Working through a minibinder for a pentapeptide repeat-containing protein

The surface that the binder covers is one edge of a pentapeptide repeat-containing protein from Clostridioides mangenotii, a member of a family whose strands coil into a regular stack. The covered patch mixes strands with the loops beside them, and greasy side chains sit there among charged ones and reachable backbone.

Target sequence: MEKVRVKFSSCIFKGVDFENCDFRKVDMTDVVFENCNLSNLNFSESGIYRIEFINCKLTGIIFHDSVLKSVKFKDSLCRYSNFAFSKFRDVLFDGCDCQSAIFQEVKNESMAVENSNLTSSVFSGTNLKNVDFTSSNIEGMDVLLKDVEGAIFTPLQALEISRLLRIIIR

On the target, the strand part of the patch runs from V6 to K14. The loop parts are K3 to R5, G15 to F23, and N35 and N37 nearby. V4, V6, F8, F13, F18 and F23 supply the grease; K3, K7, D17 and E19 supply the charge.

The binder is an 86-residue helical minibinder, and its helices 1 and 4 do most of the touching.

Starting binder, the first baseline: PFKFKDMTIEEQLELMKAFANILAQGDEEIASKMEESAEEEMKKRGKPFSKEEMLKLLEELAKKHGVDPEKAEEVFKIIRNMLKNQ

In the binder's helix 1, I22 packs against F8 and C11. In helix 4, V75 packs against V6, I78 against F8 and F23, and M82 against F13 and F18, while E74 forms a salt bridge with K3. N21, Q25, N81 and N85 hydrogen-bond to the target's backbone.

Models generate the complexes and a computed score of each interface stands in for binding, so nothing here is measured. Each mutant is compared with the baseline of the moment, and replaces it only if predicted to be better.

Please excuse the basic question, but what do Q25->S and M82->R together do to predicted affinity for the target? Q25, in a loop, packs on V6 and hydrogen-bonds to the backbone of K7. M82, in helix 4, packs on F13 and F18.

Prediction: they reduce it, by a wide margin, and the baseline stays. The model settles on no reliable interface, so there are no new contacts to read. A likely factor is that arginine brings a positive charge to a spot where methionine met two aromatic rings, but serine changes at the same time.

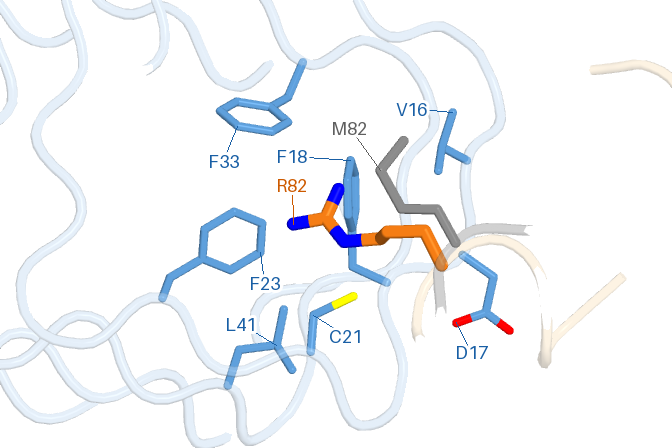
Close-up of M82->R laid onto the earlier design's pose, near target residues D17, F18 and F23; the old side chain is gray, the new one orange and the target blue. Only one of the repeated predictions is pictured each time, with dashes for its possible hydrogen bonds; only those that persist from model to model count as bonds in the text.

Is the binder predicted to bind the target better with A38->I and M82->V? A38, in helix 2, has no steady contact with the target. M82 is the residue that packs on F13 and F18.

Prediction: yes, better, and this mutant becomes the baseline. V82 packs on F18 only, but A18 now packs on F13 and E74 on V6, while N81 stops packing on N20. Perhaps the smaller valine lets neighbors settle closer. I38 still touches nothing steadily, and the two substitutions are not separated.

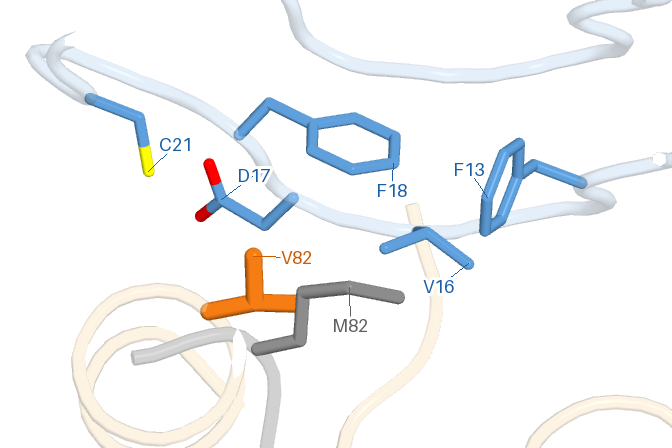
Close-up of M82->V, with target residues F13, D17 and F18 among those drawn.

Characterise the predicted binding outcome of Q25->F with V82->Y. Q25 still packs on V6 and hydrogen-bonds to the backbone of K7. V82 packs on F18.

Prediction: badly impaired binding, and the baseline stays. Again no dependable interface emerges. Phenylalanine has no polar group to replace glutamine's hydrogen bond, which may matter, though the much larger tyrosine at 82 could be equally to blame.

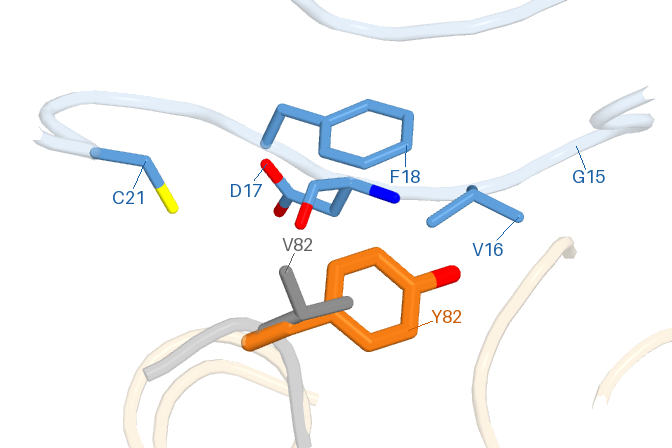
Close-up of V82->Y laid onto the earlier design's pose, with target residues V16, D17 and F18 among those drawn.

Tell me what I78->Y and Q86->R do to predicted affinity for the target. I78, in helix 4, packs on F8 and F23. Q86, at the end of the chain, hydrogen-bonds to the backbone of D17.

Prediction: they lower it greatly, so the baseline is kept. The modelled pose is too uncertain to give contacts. Tyrosine is bulkier than isoleucine and carries a polar hydroxyl, so it may suit the greasy ground near F8 and F23 poorly; the arginine's share is unknown.

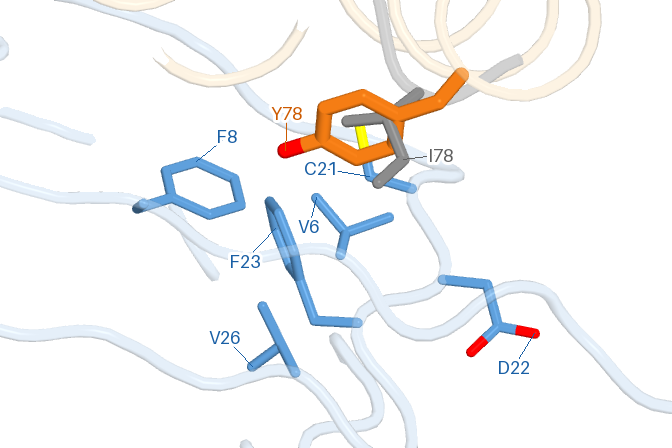
Close-up of I78->Y, with target residues F8 and F23 among those drawn.

Would swapping the baseline for the I22->W, K71->T mutant improve our predicted hit against the target? I22, in helix 1, packs on F8 and C11. K71, in helix 4, packs on V6.

Prediction: no, a setback, and the baseline stands. W22 packs on F8 and F13, and V82 picks up F23, so the aromatic side chain does find partners. T71 only grazes V4 and V6. The shorter threonine giving up lysine's packing is a plausible cause, but the pair cannot be untangled.

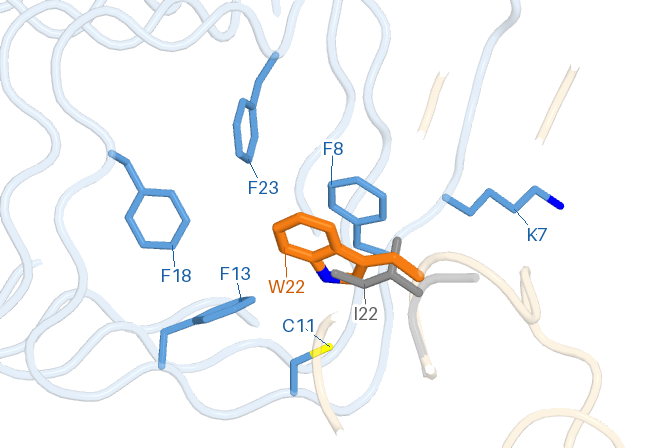
Close-up of I22->W, with target residues F8, C11 and F13 among those drawn.

Please excuse another basic question, but what do L15->D and I22->M do to predicted affinity? L15, in helix 1, makes only slight contact with V16. I22 packs on F8 and C11.

Prediction: they leave it about where it is, so the baseline does not change. M22 packs on F8 and F13, D15 has no steady contact, and I78 gains C21. Methionine is also greasy and of similar size, which probably explains why the site accepts it.

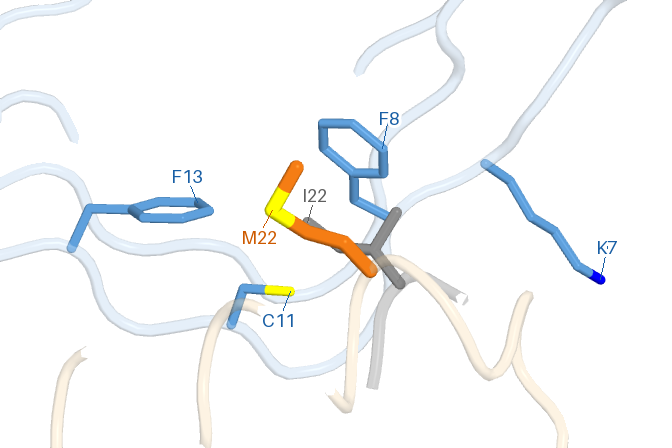
Close-up of I22->M, with target residues F8, C11 and F13 among those drawn.

Is the binder predicted to bind better with I22->L and N85->K? I22 has the same F8 and C11 contacts as before. N85, in helix 4, packs on D17 and hydrogen-bonds to the backbone of D17 and E19.

Prediction: no, much worse, and the baseline holds. L22 packs on F8, C11 and F13, and N81 gains C21. K85 packs on D17 and E19 but keeps only the hydrogen bond to E19. The lost bond to D17 may contribute, yet the contacts do not account for so large a drop.

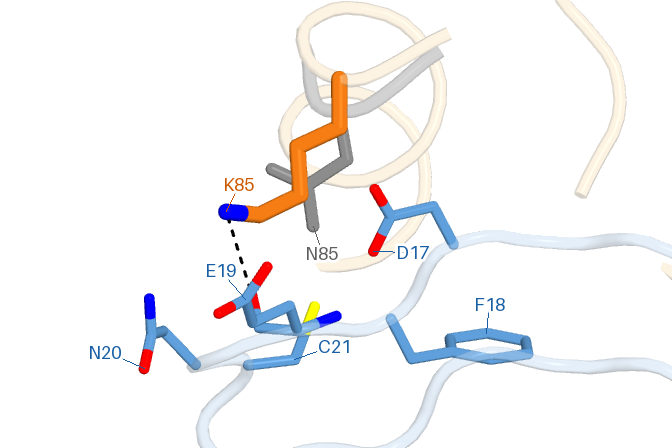
Close-up of N85->K, with target residues D17 and E19 among those drawn.

Characterise the predicted binding outcome of K71->W with Q86->N. K71 packs on V6, and Q86 hydrogen-bonds to the backbone of D17.

Prediction: strongly impaired binding; the baseline remains. W71 packs on V6 and K7, N86 keeps its hydrogen bond and packs on D17, and F2 reaches N35, C36 and N37. Against that, Q25 loses its hydrogen bond to K7 and E74 loses its salt bridge with K3. The bulky tryptophan may be what disturbs these neighbors.

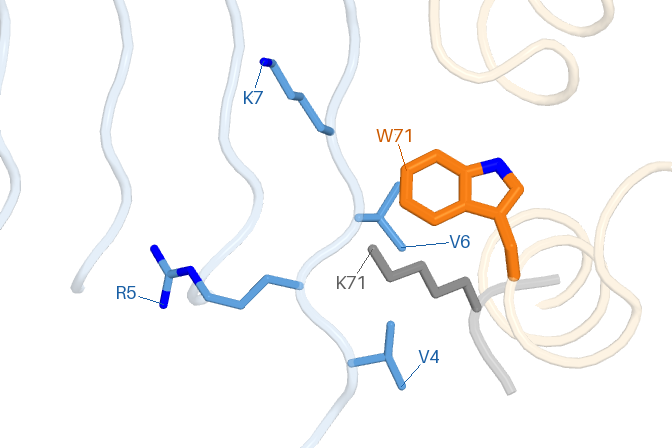
Close-up of K71->W, with target residues V4, R5, V6 and K7 drawn.

Tell me what I22->E and N81->V do to predicted affinity for the target. I22 packs on F8 and C11; N81, in helix 4, brushes C21.

Prediction: they lower it sharply, and the baseline is kept. E22 still packs on F8 and C11 and hydrogen-bonds to the backbone of S9, while V81 packs on F18 and C21. But the whole pose shifts, and A18 loses F13. A negative charge among greasy residues is a probable cost, despite the added hydrogen bond.

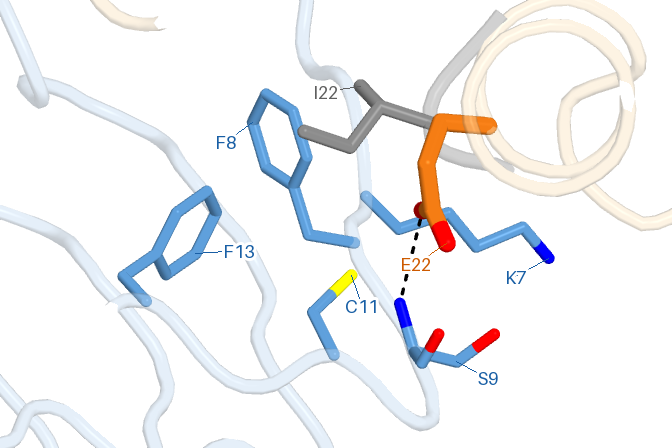
Close-up of I22->E in the mutant with N81->V, with target residues F8, S9 and C11 among those drawn.

Would swapping the baseline for the I22->E, N85->S mutant improve our predicted hit? I22 packs on F8 and C11, and N85 packs on D17 while hydrogen-bonding to the backbone of D17 and E19.

Prediction: no, a severe setback, and the baseline stays. This time the model gives no trustworthy pose. The charge at 22 is again a reasonable suspect, with serine's shorter side chain at 85 a second one.

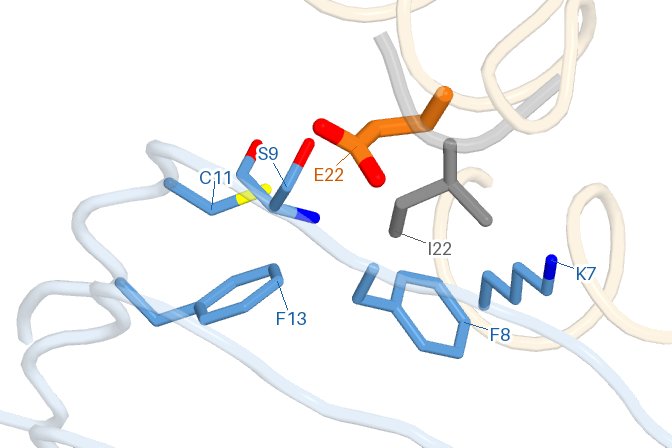
Close-up of I22->E in the mutant with N85->S, with target residues F8, S9 and C11 among those drawn.

Please excuse the basic question, but what do Q25->W and N85->M do to predicted affinity? Q25 packs on V6 and hydrogen-bonds to the backbone of K7. N85 has its D17 and E19 contacts.

Prediction: they reduce it, and the baseline survives. W25 packs on V4, R5, V6 and K7 and hydrogen-bonds to the backbone of R5, and E14 gains a salt bridge with K14. Yet M85 touches nothing steadily and E74 loses both K3 and V6. Methionine cannot replace asparagine's hydrogen bonds, which may outweigh the gains.

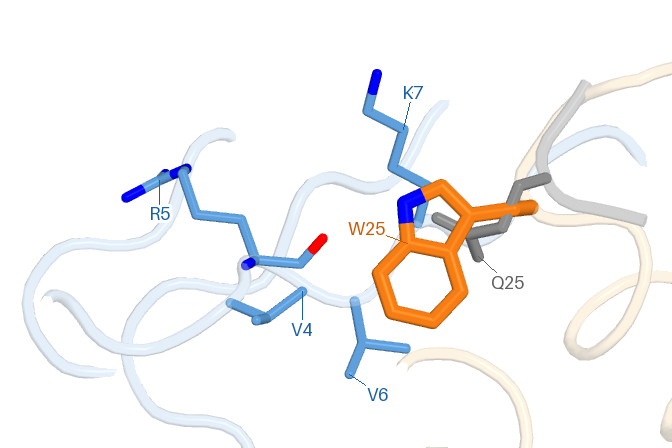
Close-up of Q25->W, with target residues V4, R5, V6 and K7 drawn.

Is the binder predicted to bind the target better with A18->W and V75->A? A18, in helix 1, packs on F13. V75, in helix 4, packs on V6.

Prediction: no, far worse, and the baseline stays. No pose can be relied on. Tryptophan is vastly larger than alanine and may not fit beside F13, although trimming V75 could also hurt.

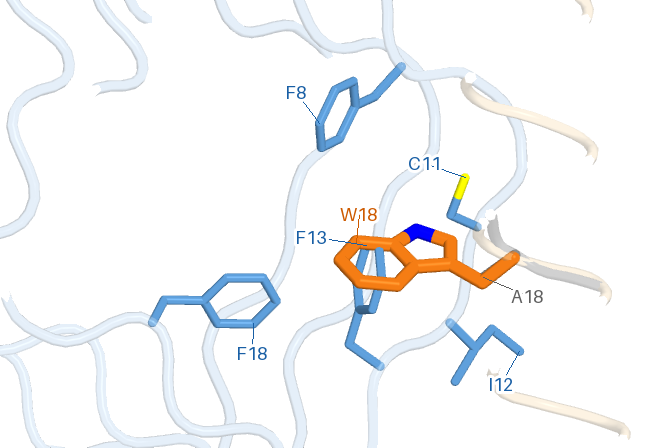
Close-up of A18->W, from the mutant with V75->A, laid onto the earlier design's pose, with target residues C11 and F13 among those drawn.

Characterise the predicted binding outcome of A18->W with Q25->D. A18 packs on F13, and Q25 packs on V6 and hydrogen-bonds to the backbone of K7.

Prediction: heavily impaired binding, with no change of baseline. The interface is once more unresolved. Tryptophan's bulk at 18 remains a fair explanation, but aspartate, shorter than glutamine and charged, may add to the damage.

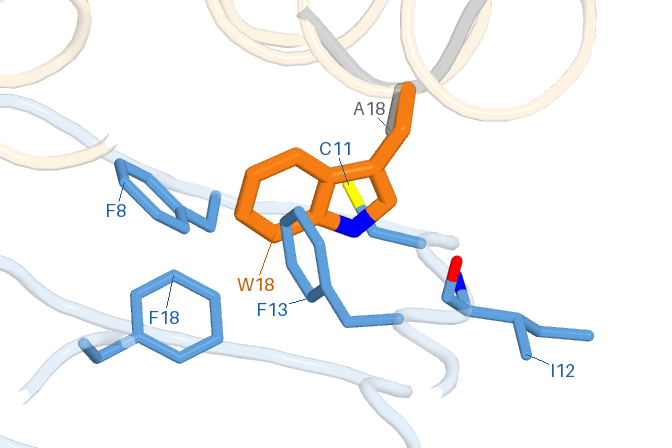
Close-up of A18->W, from the mutant with Q25->D, laid onto the earlier design's pose, with target residues C11 and F13 among those drawn.

Tell me what F2->Y and A18->G do to predicted affinity for the target. F2, in the loop before helix 1, packs on G15. A18 packs on F13.

Prediction: they raise it, and this mutant is the new baseline. Y2 still packs on G15, while G18 only skims C11 and F13. L15 gains V16 and N81 gains C21. Those gains may help, but the contacts do not show which substitution matters.

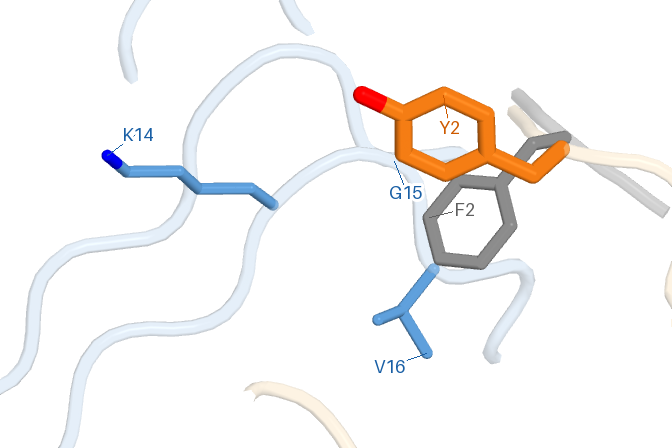
Close-up of F2->Y, with target residues K14, G15 and V16 drawn.

Would swapping the baseline for the P1->M, Y2->N mutant improve our predicted hit? P1 packs on D17, and Y2 packs on G15.

Prediction: no, it is a lateral change, and the baseline stays. M1 packs on D17 and N37, while the smaller N2 scarcely meets G15. A gain at one residue may simply offset a loss at the next.

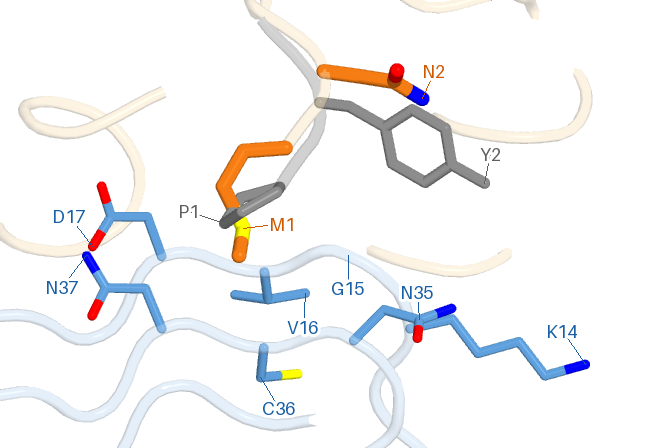
Close-up of P1->M and Y2->N, with target residues G15, D17 and N37 among those drawn.

Please excuse the basic question, but what do Y2->K and N21->E do to predicted affinity? Y2 packs on G15. N21, in helix 1, lightly touches S9, S10 and C11.

Prediction: they raise it, and the baseline moves to this mutant. K2 pairs with G15 backbone to backbone, so that bond does not involve the lysine side chain. E21 keeps the same light touches, and L15 lets go of V16. These contacts do not clearly explain the gain.

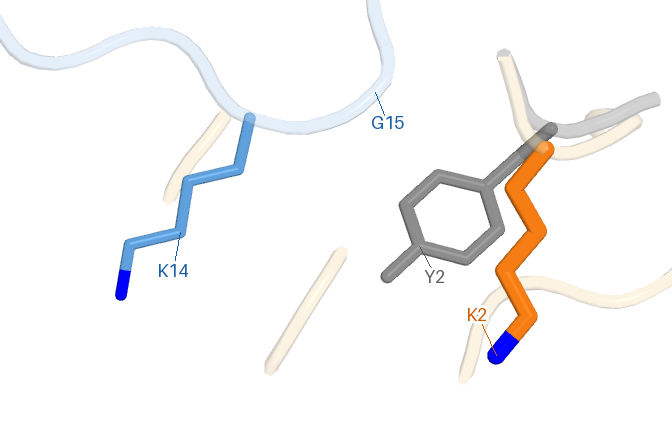
Close-up of Y2->K, with target residues K14 and G15 drawn.

Is the binder predicted to bind the target better with G26->D and K71->L? G26, in a loop, lightly touches K7 and S9. K71 packs on V6 and hydrogen-bonds to the backbone of R5.

Prediction: no, worse, and the baseline stays. D26 forms a salt bridge with K7, and L71 packs on V4 and V6. However, F19 loses F13, Q25 packs on K7 instead of V6, and E74 stops packing on K3. Leucine cannot make lysine's hydrogen bond to R5, a likely part of the cost.

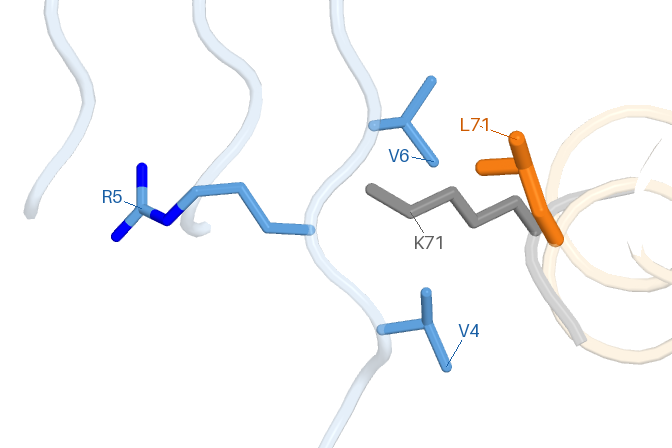
Close-up of K71->L, with target residues V4, R5 and V6 drawn.

The best design overall is therefore the mutant that brought in Y2->K and N21->E. It differs from the starting binder by F2->K, A18->G, N21->E, A38->I and M82->V, and is predicted to be far better than that start.

Final binder: PKKFKDMTIEEQLELMKGFAEILAQGDEEIASKMEESIEEEMKKRGKPFSKEEMLKLLEELAKKHGVDPEKAEEVFKIIRNVLKNQ

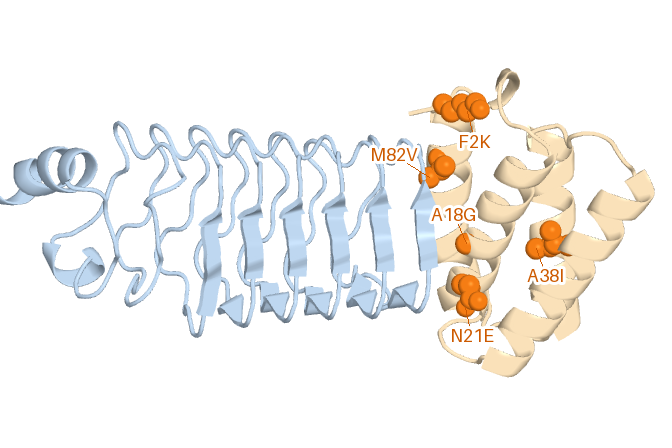
The whole final complex, target pale blue and binder pale orange, with the side chains that differ from the start as orange spheres.

What does this target want from a binder? The predictions favor greasy side chains of moderate size facing its phenylalanines. I22 and I78 serve F8, and V82 serves F18. Methionine at 22 is tolerated, while glutamate there appears in two large predicted setbacks. At 82, valine arrives with a gain, and arginine and tyrosine arrive with large losses. Every one of these changes has a partner, so the blame stays shared.

Along the edges, the predictions favor polar side chains that reach the target's backbone: Q25 to K7, N85 to D17 and E19, K71 to R5. All replacements tried at these three positions come with predicted losses, even when they add packing. E74, opposite K3, looks worth protecting, since its contacts weaken in several losing mutants.

Near F13, position 18 seems to want something small: glycine comes with a gain, tryptophan with two large losses. Position 2, beside G15, is more forgiving. What to avoid, on these predictions, is charge placed against the greasy patch, oversized aromatics in tight spots, and trading a backbone hydrogen bond for extra grease.